# Reading a Helical Interface on the Spore Protease YyaC

The target is the spore protease YyaC from Bacillota; the sequence shown may be only one domain of it.

Target sequence: MNRKGGLFSQERAKQYVSHTDSSAANQIQAILASSLRKAAGRPLVTVCIGTDRSTGDSLGPLVGTKLENMKLGRLHVYGTLSDPVHAVNMKDKLKDIHHIHKNPFIIAVDACLGRVKSVGSFQIGDGPLKPGAGVQKDLPEIGDVHINGIVNVSGFMEYFVLQNTRLHLVMSMANVLAEGLQLTDKTEGRQERLSPFHKLTRRI

The binder is a minibinder of 76 residues, and the starting design was this:

Starting design: HPETEEERRARIAFARELRRRLRAEYDRKQRLGLPSPITEPIFREMMRFLERAKRKGGEETNDKLAAVENVLDILQ

Structure prediction before any mutation:
Amino acid sequence: MNRKGGLFSQERAKQYVSHTDSSAANQIQAILASSLRKAAGRPLVTVCIGTDRSTGDSLGPLVGTKLENMKLGRLHVYGTLSDPVHAVNMKDKLKDIHHIHKNPFIIAVDACLGRVKSVGSFQIGDGPLKPGAGVQKDLPEIGDVHINGIVNVSGFMEYFVLQNTRLHLVMSMANVLAEGLQLTDKTEGRQERLSPFHKLTRRI
Amino acid sequence: HPETEEERRARIAFARELRRRLRAEYDRKQRLGLPSPITEPIFREMMRFLERAKRKGGEETNDKLAAVENVLDILQ
């Protein structure tokens, strides 16, 4: 028996992407593409968590709203400004999602607090959002892949700090993440179109 | 990485400036009846932290100093 971490786990280390990097959306797409190798044949769903009650908690709904206005081929989106996913309705929304989509591969998106050096970055990793990692600490674990947007500093008056987060930062982050998810959607669609069976049926 | 003497002096100067800014914002709210998210409990907690930040450095302290600055920048 060995209680030191990593003995029975093969999860990849979490990766960070700054929203100010000119290649941020492409980096997000590349990271997600690696994780999506486990999603073969499964419906792709993003669940964008948060509300518009504070600027810091609005990252998810802003991303979801931006995605809803795009032409997505494969990715199904839940959590928008007009129809948010949050602690009160999460369980019901998840039941609906699993009813509509058979065995969905879920990309969970939420805002969180972190180190000052990490503010403005996305933390992306395999596995679900963990309790206490996001700004809504009562949420159940959700997702096969998680994306945390670090919108402000942790460990200091967190409720107050979250309410006093710059909207410009959150909007800039939401733009980049929505673009990255859009790129992910496009890449998954192209791979499906290149199937040899698809070419044969077109000619016959 | 250990804090240099220059870094220590900069941290102390920064904490003092943030304390001055925080006092000014709080006093303005009280004197003029202006709305502010900095209530008396928030003010006291921030003031206590800024005093500790003059005595103890580190990355966690620097993160918290940045959080105070962000709030004050938003409030002007």

The starting design was a small helical protein. Two of its helices matter most here: helix 2, which follows a loop containing Pro37, and helix 3, which runs through the last part of the chain. How it sat on the target was uncertain, because modelling gave no placement that could be trusted. Its contacts therefore could not be listed, and early outcomes must be read mainly from the chemistry of the side chains. Structures and binding effects alike were computed, not measured, so they are plausible predictions and nothing firmer.

The starting design was the first incumbent. Each trial edited the incumbent, and an edited design replaced it only if it was predicted to bind better.

## The first half of helix 3

Trial 1 combined E59M and A67I, both in helix 3 of the binder. Predicted affinity decreased, and the incumbent stayed. The first edit replaced a negative charge with a flexible nonpolar chain; the second enlarged a very small side chain. Neither version had a dependable placement, so no contact explains the loss. Lost charge or added bulk could each be responsible, and the pair cannot be separated.

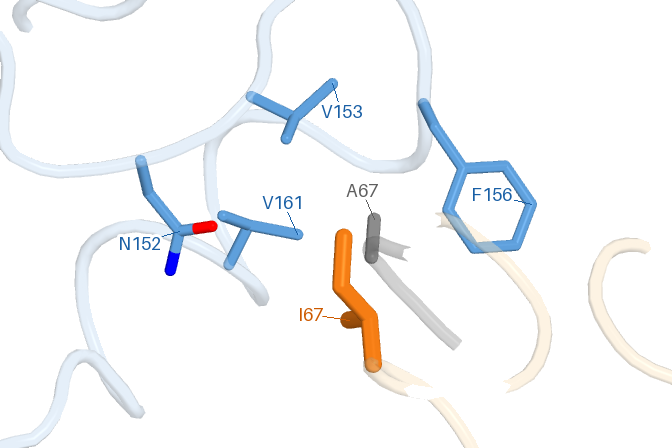
Close-up of the binder edit A67I, with the old side chain gray, the new one orange, and the target's Asn152, Val153, Phe156 and Val161 blue. Here and below, any dashes link polar atoms that lie close in one sampled model; the text goes by what most predictions agree on, which may be fewer bonds.

Trial 2 paired E59Q with D63L, one helical turn apart in the binder. The design lost predicted affinity and was not carried forward. Glutamine is close to glutamate in size but carries no charge, while leucine is nonpolar where aspartate was acidic. The pair therefore removed two negative charges, which may have mattered if this stretch faced a basic part of the target. The placement was too uncertain to show whether it did.

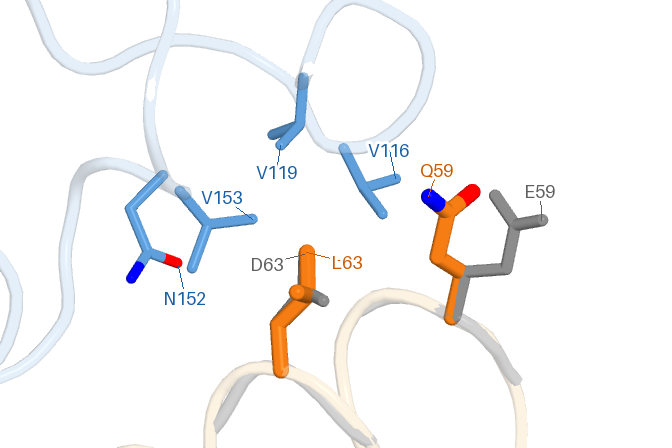
Close-up of the binder edits D63L and E59Q, the old binder laid onto the new pose, with the target's Val116, Val119, Asn152 and Val153.

## Helix 2 and its approach

Trial 3 brought together I42M, near the start of the binder's helix 2, and V71W, in helix 3. Predicted affinity decreased, leaving the incumbent in place. Isoleucine to methionine keeps a nonpolar side chain of similar size, whereas valine to tryptophan is a large increase in bulk. That bulk is a reasonable suspect, but only a suspect: the edits came together, and no reliable contacts were seen before or after.

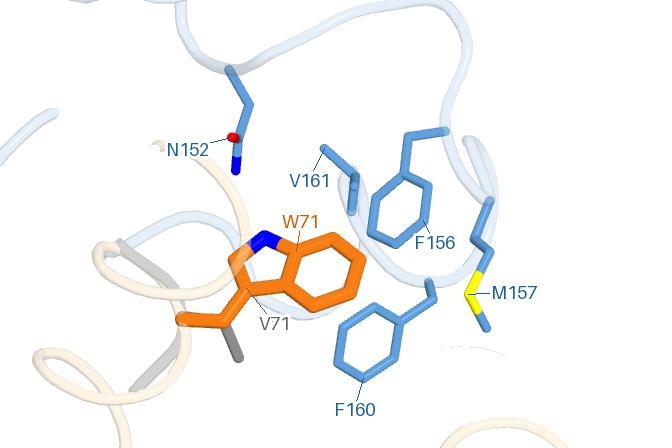
Close-up of the binder edit V71W, the old binder laid onto the new pose, with the target's Asn152, Phe156, Met157, Phe160 and Val161.

Trial 4 made V71W again, this time beside E45I in helix 2. This too was predicted to bind less well than the incumbent, which was kept. E45I exchanged a charged side chain for a branched nonpolar one. Tryptophan at position 71 had now appeared in two weaker designs with two different partners. This is consistent with a side chain too large for its surroundings, though neither trial tested it alone and the models gave no firm contacts to check.

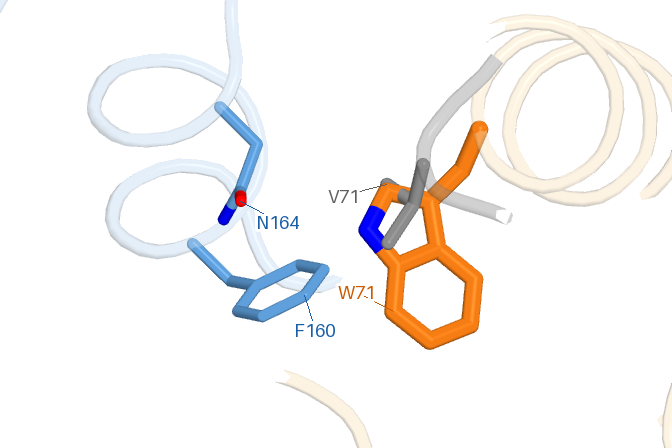
Close-up of the binder edit V71W, with the target's Phe160 and Asn164.

Trial 5 joined P37F, in the loop before helix 2, to M46V, within that helix. Predicted affinity went down, and neither edit was retained. Phenylalanine adds an aromatic ring but gives up proline's rigidity, while valine is shorter than methionine and reaches less far. Either change could have cost something. With no settled placement for either version, the contacts do not say which.

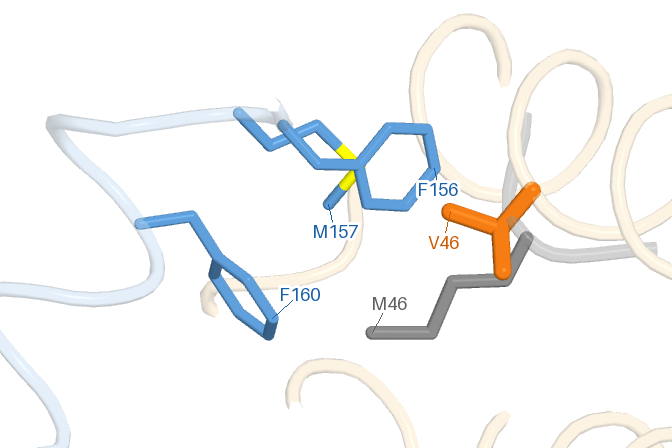
Close-up of the binder edit M46V, with the target's Phe156, Met157 and Phe160.

## Along helix 3

Trial 6 made a single edit, I74N, near the end of the binder's helix 3. Predicted affinity was essentially unchanged, so the incumbent stood. Asparagine is smaller and polar, and a nonpolar side chain buried against the target would usually be missed. The neutral result may mean that isoleucine was contributing little in this version, but its contacts could not be resolved.

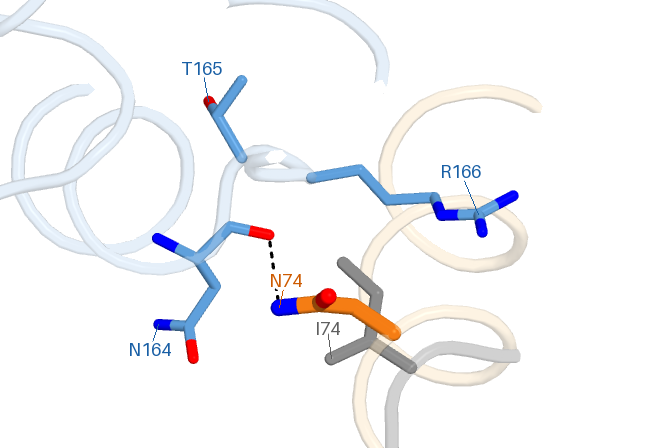
Close-up of the binder edit I74N, with the target's Asn164, Thr165 and Arg166.

Trial 7 tested A67W alone. Predicted affinity decreased, and alanine was kept. Here the loss belongs to one edit: tryptophan, the largest of the standard side chains, had replaced one of the smallest. The likeliest reading is that position 67 had no room for it, although the uncertain placement showed no particular clash.

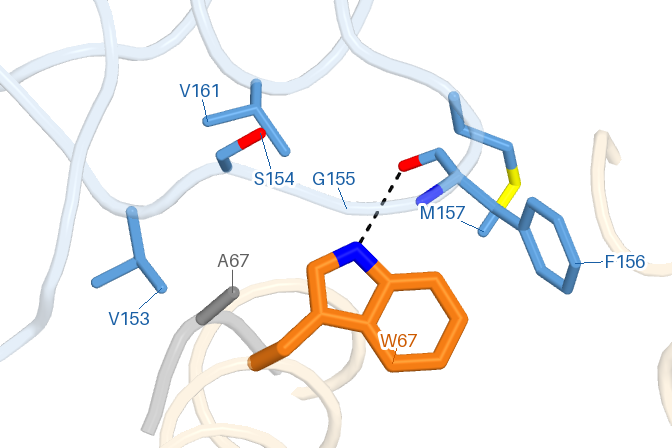
Close-up of the binder edit A67W, with the target's Val153, Ser154, Gly155, Phe156, Met157 and Val161.

Trial 8 changed one residue, N70D, also in helix 3. The prediction barely moved, and the incumbent remained. Asparagine and aspartate are nearly the same size, so the edit mainly added a negative charge. That charge apparently found neither a helpful partner nor a serious penalty, though no dependable contacts were available to confirm this.

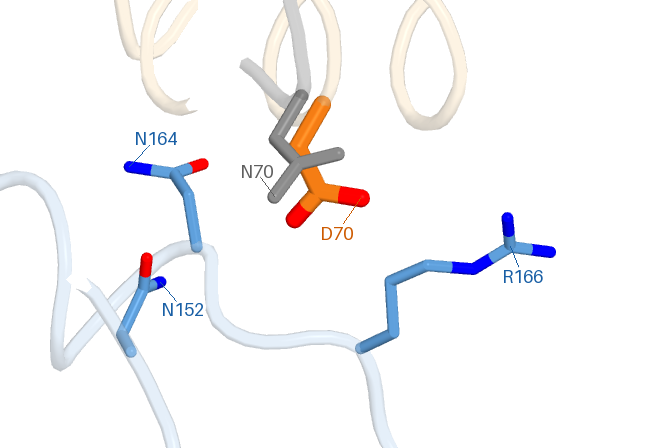
Close-up of the binder edit N70D, with the target's Asn152, Asn164 and Arg166.

Trial 9 combined D63F with V68I. The result was a decrease in predicted affinity, and the incumbent was retained. V68I is a mild enlargement of a nonpolar side chain; D63F is drastic, replacing a small acid with a large aromatic ring. Like D63L in Trial 2, it removed the negative charge at position 63. Both designs were weaker, but each carried a second edit, so the importance of Asp63 was suggested rather than shown.

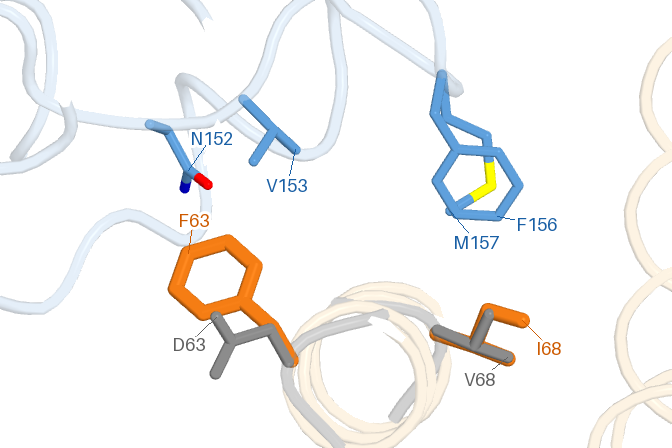
Close-up of the binder edits D63F and V68I, the old binder laid onto the new pose, with the target's Asn152, Val153, Phe156 and Met157.

Trial 10 returned to position 67 with A67V alone. Predicted affinity held level, and the edit was not adopted. Valine is larger than alanine but far smaller than tryptophan, so a modest increase in size seems to have been tolerated without being rewarded. No trustworthy contacts were found for either residue.

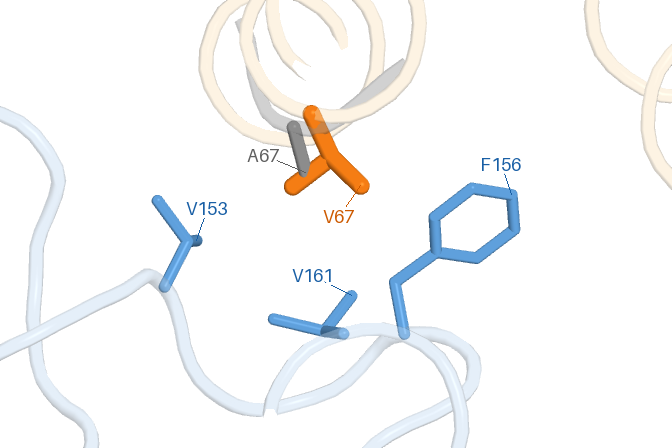
Close-up of the binder edit A67V, with the target's Val153, Phe156 and Val161.

Trial 11 made I74Q. There was no meaningful change in predicted affinity, and isoleucine stayed. This time the edited residue did have contacts in the model: Gln74 lay against the target's Asn164 and Arg166, where the old side chain had shown nothing reliable. These polar neighbors suit glutamine, but any benefit may have been offset by the loss of a nonpolar side chain.

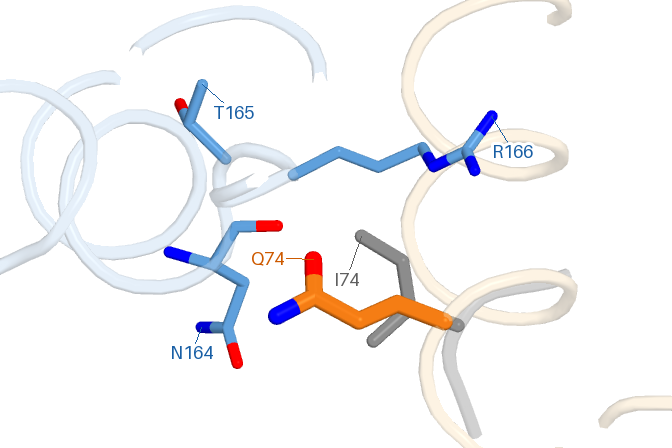
Close-up of the binder edit I74Q, with the target's Asn164, Thr165 and Arg166.

## Positions 42 and 71

Trial 12 paired I42D, in helix 2, with V71I, in helix 3. Predicted affinity increased by a large margin, and both edits were carried forward in a new incumbent. Neither original residue had dependable contacts. In the new model, Ile71 rested against the target's Phe156, Met157 and Val161, while Asp42 touched Met157. Isoleucine is slightly larger than valine and equally nonpolar, which plausibly suits that greasy group. The contact with Met157 does not explain why an acid would help at position 42, and the gain cannot be divided between the two edits.

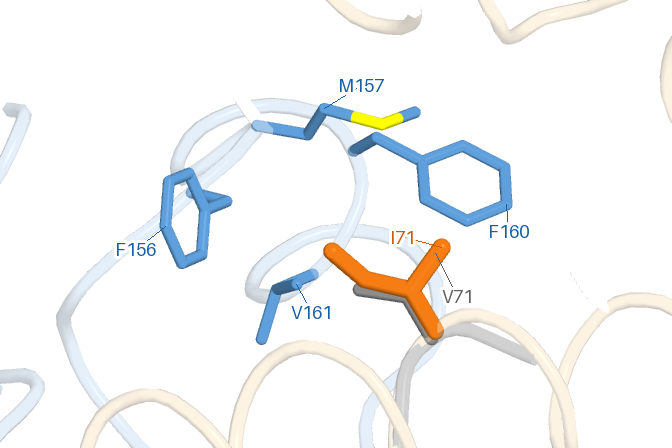
Close-up of the binder edit V71I, the old binder laid onto the new pose, with the target's Phe156, Met157, Phe160 and Val161.

## The start of helix 3 and the face of helix 2

Trial 13 made N62E, in helix 3. Predicted affinity increased, and the edit joined the incumbent. Neither Asn62 nor Glu62 held a steady contact with the target, so the gain did not come from an obvious new contact at the edited site. Neighboring binder residues did gain contacts: Glu59 with Arg115, Ala67 with Val153, and Asp63 through a side-chain hydrogen bond to the backbone of Val116. One possible reason is that added negative charge favors this basic part of the target, where Arg115 and Lys117 lie.

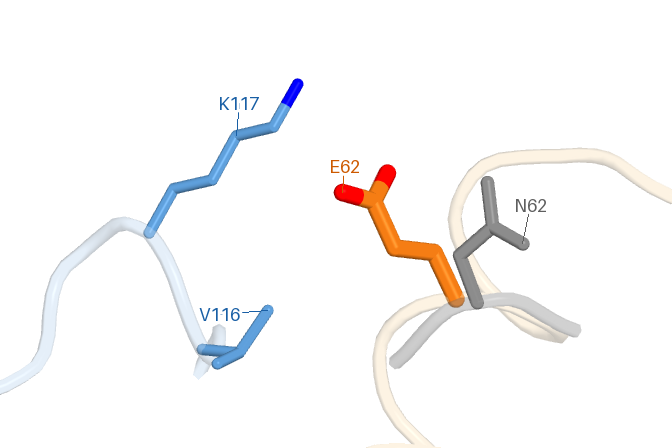
Close-up of the binder edit N62E, with the target's Val116 and Lys117.

Trial 14 tried A67N. Predicted affinity stayed about the same, and alanine was kept. Ala67 had touched only Val153; Asn67 reached Val153, Ser154, Gly155 and Phe156, and its side chain hydrogen-bonded to the backbone of Phe156. Glu62 also gained contact with Val116, while Asn70 lost its contact with Val153. More contacts did not mean a better prediction, perhaps because burying a polar side chain has a cost that its new hydrogen bond only repaid.

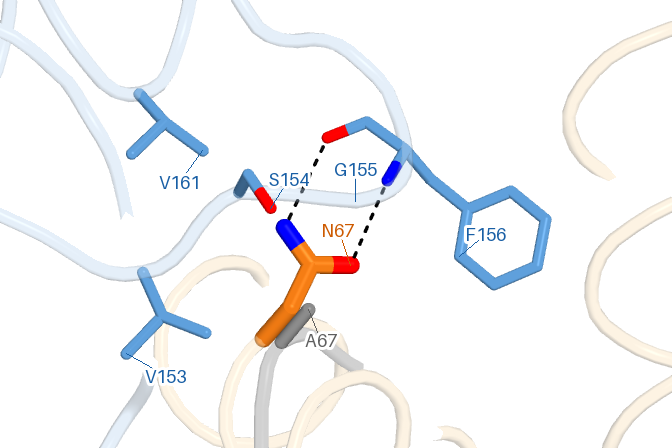
Close-up of the binder edit A67N, with the target's Val153, Ser154, Gly155, Phe156 and Val161.

Trial 15 made E45R, in helix 2. The outcome was no real change in predicted affinity, and glutamate remained. Both side chains lay against the target's Phe156. The edit reversed the charge, but neither version paired with a charged target residue, which may be why the reversal mattered so little.

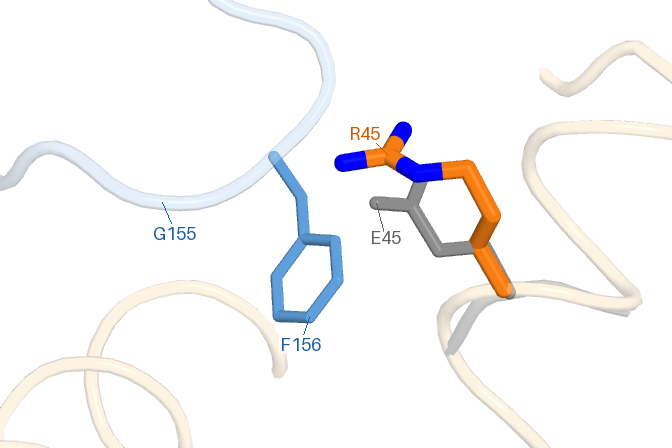
Close-up of the binder edit E45R, with the target's Gly155 and Phe156.

The overall best was therefore the incumbent from Trial 13, which carried I42D, V71I and N62E and was predicted to bind far better than the starting design.

Final design: HPETEEERRARIAFARELRRRLRAEYDRKQRLGLPSPITEPDFREMMRFLERAKRKGGEETEDKLAAVENILDILQ

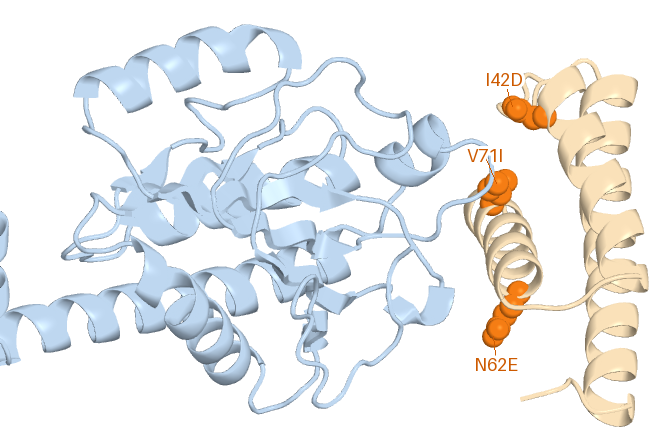
The whole final complex, with the target pale blue, the binder pale orange, and the side chains that differ from the start shown as orange spheres.

## What this target wants from a binder

The final model had a confident placement, with two kinds of surface. The larger was nonpolar: the target's Phe156, Met157, Phe160 and Val161 met the binder's Pro37, Ile38, Met46, Phe49, Val68, Ile71, Ile74 and Leu75. The predictions favor medium-sized nonpolar side chains here, with isoleucine at 71 part of the most successful pair. Tryptophan at 71 is best avoided, though it was never tested alone. Position 74 is more forgiving: asparagine and glutamine were both neutral, albeit in an earlier incumbent whose placement was unsettled.

The second surface was basic. Glu59 and Asp63 both formed salt bridges with the target's Arg115, and designs that lost either acid were predicted to be weaker, always with another edit present. The predictions therefore favor keeping acids at 59 and 63, and glutamate at 62, which helped on its own.

Between these surfaces, position 67 lay against Val153 and favors a small side chain. Valine and asparagine brought no gain, and tryptophan alone was harmful. Asn70 hydrogen-bonded to the target's Asn152, yet aspartate there was neutral when tested earlier. At position 45, charge of either sign was acceptable. Aspartate at 42 is worth keeping with isoleucine at 71, since only the pair was tested.